Side-chain replacements in a nanobody designed against a plasmid stabilization protein

The starting design was a 125-residue nanobody (VHH), modelled against a plasmid stabilization protein from Sphingobacteriaceae. All structures and binding effects described here were computed, and none was measured. Residues are numbered sequentially along each chain, without an antibody numbering scheme.

Target sequence: MEFEIIWTKKALTTFNDRIEYLQIHFNEKEIFHFTQRVSKTLNTIKYNPLIFRKSQILNNVYNGLIIKQVSVIYRVKDDSNLIELLAFIDNRQKPNKRLS

Starting nanobody: QVQLVESGGGSVQAGGSLRLSCAASGKLSRLLTFGWFRQAPGKEREGVAALASGFPPNYYADSVKGRFTVSLDNAKNTVYLQMNSLKPEDTALYYCAASKRITRRLLEESAFAYWGQGTQVTVSA

The two are predicted to dock like this:
Amino acid sequence: MEFEIIWTKKALTTFNDRIEYLQIHFNEKEIFHFTQRVSKTLNTIKYNPLIFRKSQILNNVYNGLIIKQVSVIYRVKDDSNLIELLAFIDNRQKPNKRLS
Amino acid sequence: QVQLVESGGGSVQAGGSLRLSCAASGKLSRLLTFGWFRQAPGKEREGVAALASGFPPNYYADSVKGRFTVSLDNAKNTVYLQMNSLKPEDTALYYCAASKRITRRLLEESAFAYWGQGTQVTVSA
Repeated sequence: MEFEIIWTKKALTTFNDRIEYLQIHFNEKEIFHFTQRVSKTLNTIKYNPLIFRKSQILNNVYNGLIIKQVSVIYRVKDDSNLIELLAFIDNRQKPNKRLS
Repeated sequence: QVQLVESGGGSVQAGGSLRLSCAASGKLSRLLTFGWFRQAPGKEREGVAALASGFPPNYYADSVKGRFTVSLDNAKNTVYLQMNSLKPEDTALYYCAASKRITRRLLEESAFAYWGQGTQVTVSA
């Protein structure tokens, strides 16, 4: 049985923030390319939820690479056949620890 | 300024087919989601079909699953609703809707910021 993907509020917010960034700075081809890569990654996760790197800190949480700059963080809820998208993160814009 | 214009409505006998088109104008490359809604006389407007560009799956109301297909032509900035096996119950004013964002519930009116004026579909017995 394939897993069902659900979007948390934070996943929706961070995804839409990335889309808005692309809408401001890039053309429609870049936006379409990004959404196609997201779709392919989510489909991969749906059929093989354990394929990506597992978090060393959070139980049943995985880091799915979308493009070099963006990953999706998701949780596998095996007892419910659910995949919970937690956030889309910018791999290059993580908090700058050098300034802290 | 986004402007949505529906076309393709008309009268058809039950069992027939119609294809609705929604041409979006302005800077439409920035629209991400599209939906079709309908309002029958005396009823509230309801979501019929929706999609996010490049982001399957498409969404359908249970009453139209298997009969209606929503699709998008990115080159023409046009969204389509193919309606097959039409029933008298499908008679309604059909609206096109669009948004720059994805939400969880694409068949709800709150998911969309831009709306067309509607095109009438009438299905006779």

All three binding loops met a largely helical face of the target. In CDR1, S29 lay against target E28, R30 against I31, and L32 against F15 and I19. In CDR2, F55 touched target W7, V38 and L42. In CDR3, R101 rested on target N16 and R104 on L12, while I102 contacted L12 and F15 and made a backbone hydrogen bond to N16. Every replacement below was made in the nanobody, on the best design so far.

1. The mutant R30Y/L32H was predicted to bind more weakly than the starting design. It could not be placed reliably, so its contacts were unknown. A polar histidine may have suited target F15 and I19 less well than leucine, but the loss of arginine beside target I31 could also have been responsible.

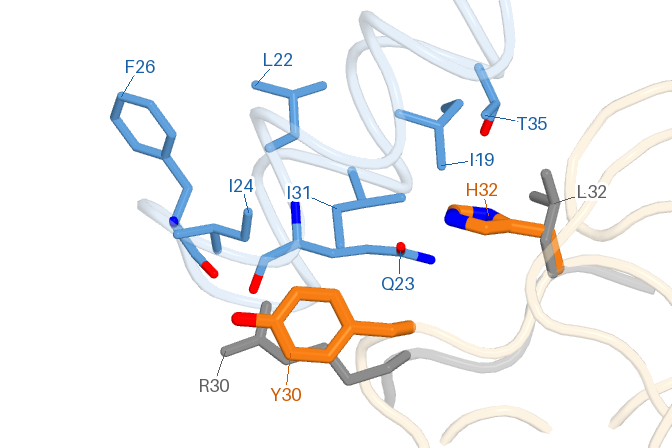
R30Y and L32H overlaid on the earlier pose near target I19, I31 and T35, with old side chains gray, new ones orange and target residues blue. The close-ups each come from a single predicted structure, whose polar contacts are dashed; the text goes by what most predictions agree on, which may be fewer bonds.

2. With F55W and T103P, predicted affinity decreased. Again the model gave no dependable pose. Tryptophan may have been too bulky for the space among target W7, V38 and L42. Alternatively, although T103 only grazed target L12, proline there may have distorted CDR3.

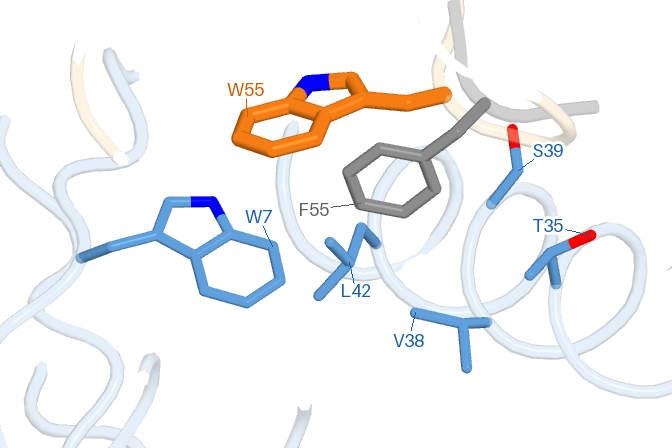
F55W overlaid on the earlier pose, beside target W7, V38 and L42.

3. Against the starting design, F55M was predicted to win on binding. Methionine kept the contacts with target W7, V38 and L42 and added F15 and S39. Its neighbours G54 and P56 gained backbone hydrogen bonds to target N43 and W7, respectively. A flexible hydrophobic chain probably let CDR2 settle closer than a rigid ring had. F55M was carried forward.

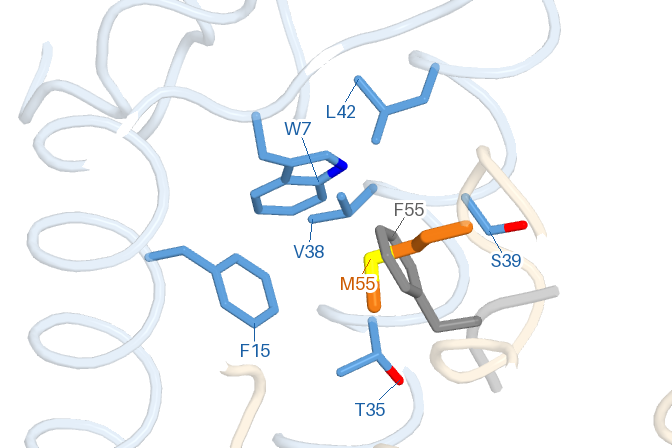
F55M among target W7, F15, V38, S39 and L42.

4. The mutant G54L/I102L was predicted to bind far more strongly than the best design so far. G54 had offered backbone hydrogen bonds to target S39 and N43; leucine instead packed against F15, V38 and S39, while M55 left F15 and V38 for target L12. In CDR3, L102 retained target W7, F15 and the bond to N16, but gave up L12. Better filling of this hydrophobic surface plausibly explained the gain, although the replacements were not tested separately. Both were carried forward.

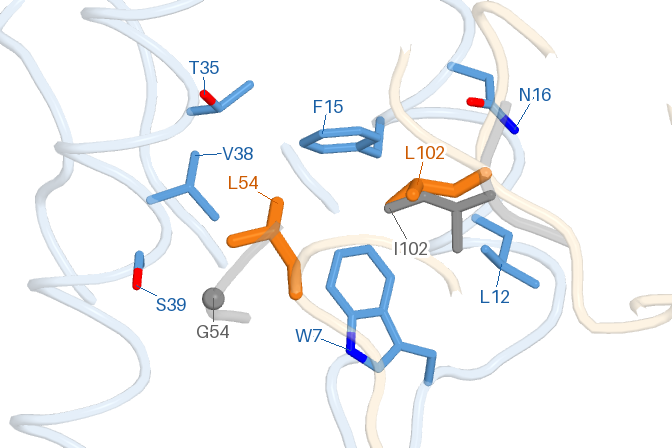
G54L and I102L beside target W7, L12, F15, V38 and S39.

5. Predicted affinity fell with L54I and L102F. I54 kept target F15 but traded V38 for W7 and T35. F102 added target L12, while M55 lost it and R104 lost its hydrogen bond to the target W7 backbone. Both new residues were hydrophobic, suggesting that shape mattered here too.

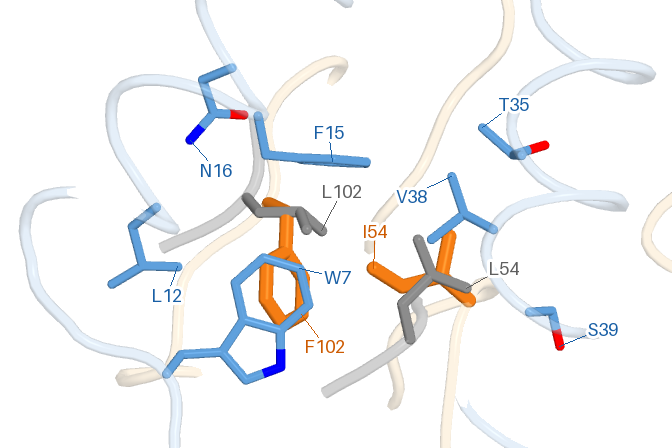
L54I and L102F near target W7, L12, F15 and T35.

6. S29A likely tied with the best design so far on predicted binding. Serine and alanine both only brushed target Q23 and E28, so the hydroxyl apparently contributed little. Serine was retained.

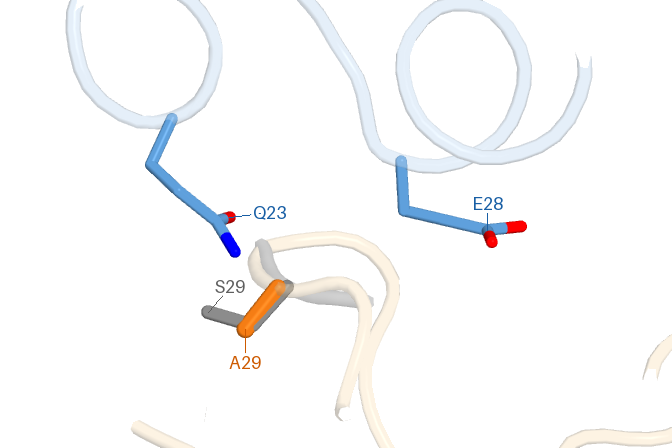
S29A beside target Q23 and E28.

7. The mutant S29N/K100F was predicted to bind more weakly than the best design so far. N29 came closer to target Q23 than serine had, and F100, in CDR3, rested on Q23 just as lysine had. These contacts did not explain the decline.

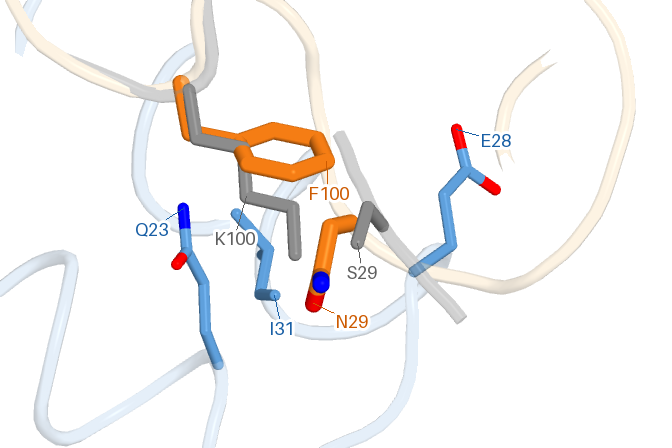
S29N and K100F near target Q23, E28 and I31.

8. With L102K, predicted affinity dropped sharply. Leucine had sat against the rings of target W7 and F15, whereas the mutant had no reliable pose. Placing a charge in this nonpolar site was probably costly, and this single replacement marked position 102 as sensitive.

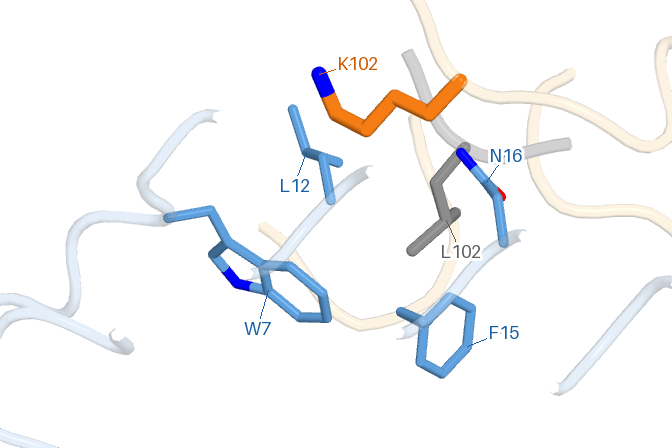
L102K overlaid on the earlier pose, beside target W7, L12, F15 and N16.

9. Against the best design so far, L28F with S29Y was predicted to be roughly a tie. Nanobody L28 had made no consistent contact, and both new rings, like S29 before them, only skimmed target Q23 and E28. This part of CDR1 seemed too peripheral to benefit from larger side chains, and neither replacement was kept.

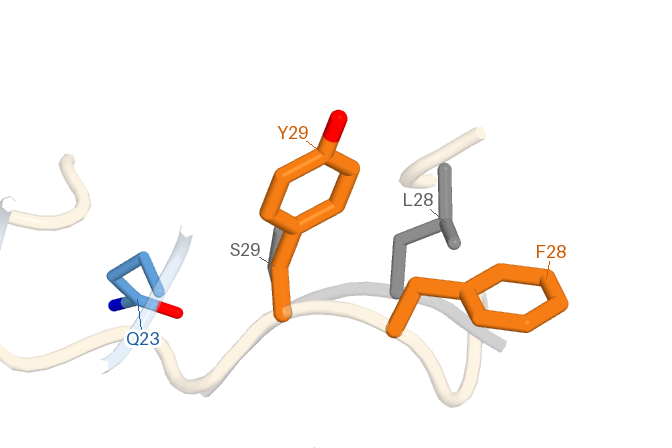
L28F and S29Y near target Q23.

10. The mutant R104K was predicted to bind about as strongly as the best design so far. Lysine preserved the hydrogen bond to the target W7 backbone and the contact with L12, and also packed against W7. One long basic residue apparently substituted for the other, and arginine was retained.

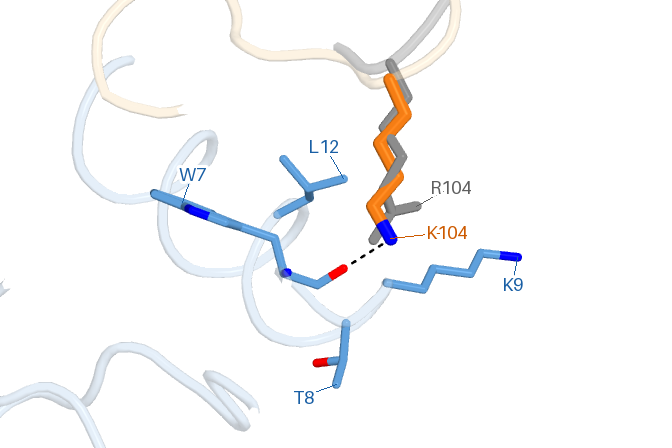
R104K beside target W7, T8, K9 and L12.

11. Predicted affinity decreased with S29L and L102F. L29 stayed marginal to target Q23 and E28. As in mutant 5, F102 reached target L12 while M55 lost it, and this time L32 also lost target F15. The recurring pattern suggested that a ring at 102 crowded its neighbours, although L102F was never tested alone.

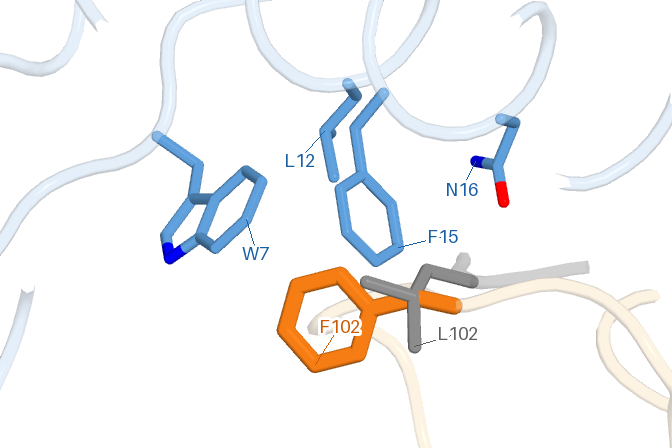
L102F among target W7, L12, F15 and N16.

12. L32M with R101Y likely matched the best design so far in predicted binding. M32 kept target F15 but exchanged I19 for T35. Y101 extended from target N16 to I19 and E20, forming a hydrogen bond with E20. The added contacts brought no net benefit, or the two effects cancelled, and neither replacement was kept.

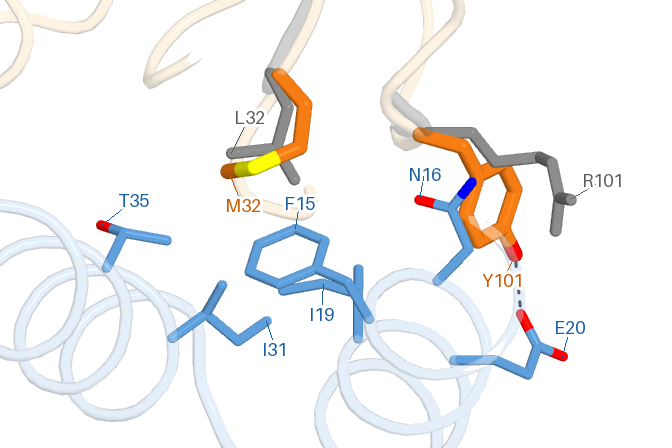
L32M and R101Y near target F15, N16, I19, E20 and T35.

13. The mutant L32F/R104S was predicted to bind more weakly than the best design so far. Nanobody F32 kept target F15 and I19 and added T35. S104 lost the hydrogen bond to the target W7 backbone and scarcely reached L12. Either an awkward ring at 32 or reduced cover over L12 could have caused the decline.

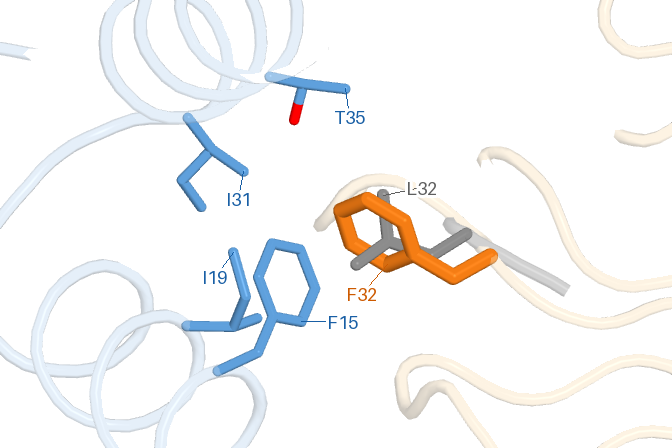
L32F beside target F15, I19, I31 and T35.

14. With R101Y and L102T, predicted affinity fell steeply. No trustworthy pose emerged. Since R101Y had been tolerated in mutant 12, L102T was the likelier cause: a small, polar threonine would have covered target W7 and F15 poorly.

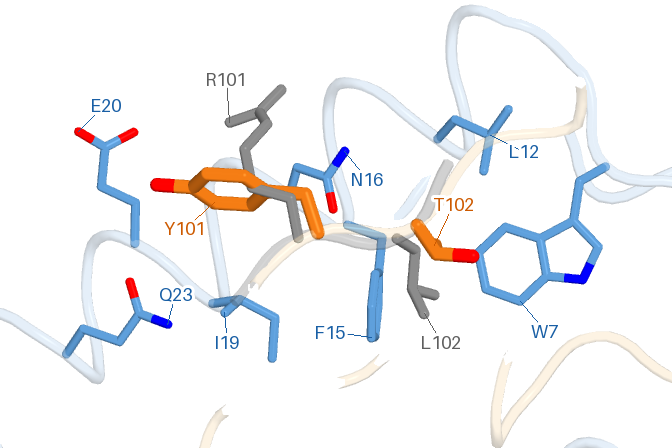
R101Y and L102T overlaid on the earlier pose, near target W7, F15, N16 and E20.

15. Against the best design so far, L54R was predicted to lose on binding. Arginine left target F15 and V38 for F32 and Q36, with a backbone hydrogen bond to S39. The nanobody shifted, R30 lost its salt bridge with target E28, and M55 exchanged target L12 for F15. The hydrophobic site apparently could not accommodate the charged chain.

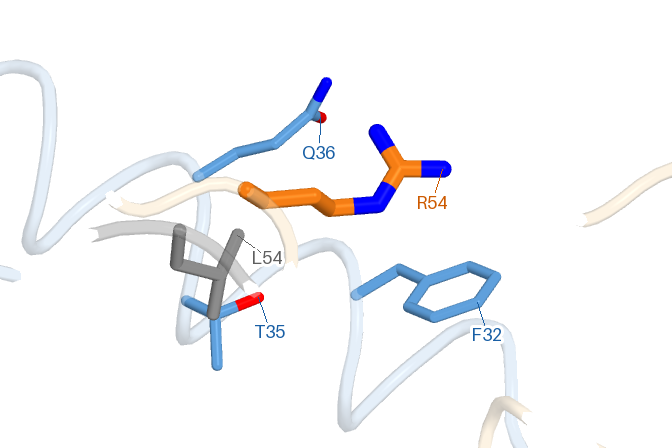
L54R near target F32, T35 and Q36, with the old nanobody overlaid on the new pose.

16. The mutant R104P was predicted to bind about as strongly as the best design so far. Proline lost the hydrogen bond to the target W7 backbone but still packed against L12. Together with the lysine and serine mutants, this suggested that covering L12 mattered more than the bond or the charge. The replacement was not kept.

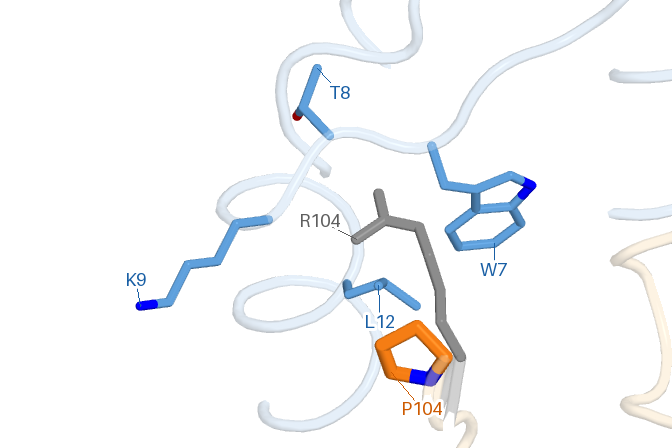
R104P beside target W7, T8, K9 and L12.

The best design overall was mutant 4, carrying G54L, F55M and I102L. It was predicted to bind far more strongly than the starting design, although confidence in its modelled interface was only moderate.

Final nanobody: QVQLVESGGGSVQAGGSLRLSCAASGKLSRLLTFGWFRQAPGKEREGVAALASLMPPNYYADSVKGRFTVSLDNAKNTVYLQMNSLKPEDTALYYCAASKRLTRRLLEESAFAYWGQGTQVTVSA

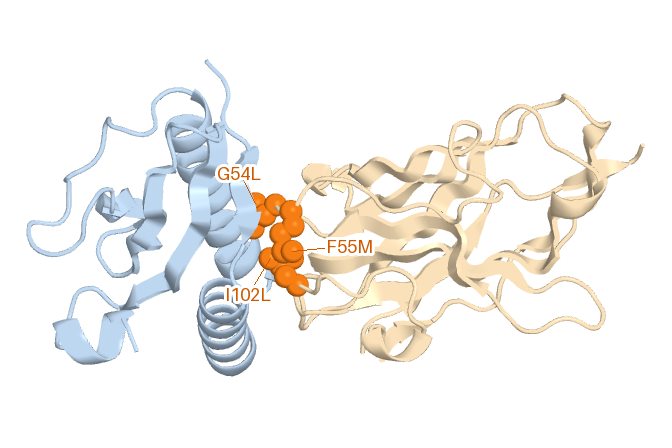
The final complex, with the target pale blue, the nanobody pale orange and the side chains that differ from the start as orange spheres.

The predictions favored close, nonpolar coverage of target W7, L12, F15 and V38 by nanobody positions 54, 55 and 102. The preferred combination placed leucine at 54 against target F15, V38 and S39, methionine at 55 against W7 and L12, and leucine at 102 against W7 and F15, with a backbone hydrogen bond to N16. They argued against positive charge at 54 or 102 and against phenylalanine at 55. Less directly, they disfavored tryptophan at 55, isoleucine at 54, and phenylalanine or threonine at 102.

Around this core, the predictions supported leucine or possibly methionine at 32 against target F15, and arginine, lysine or proline at 104 over target L12. They gave no reason to replace R30, which formed a salt bridge with target E28, or K100, which lay against target Q23. Positions 28, 29 and 101 tolerated some variation without gain. Overall, the predictions favored flexible hydrophobic side chains that fitted the central patch over bulkier ones that merely touched more of the target.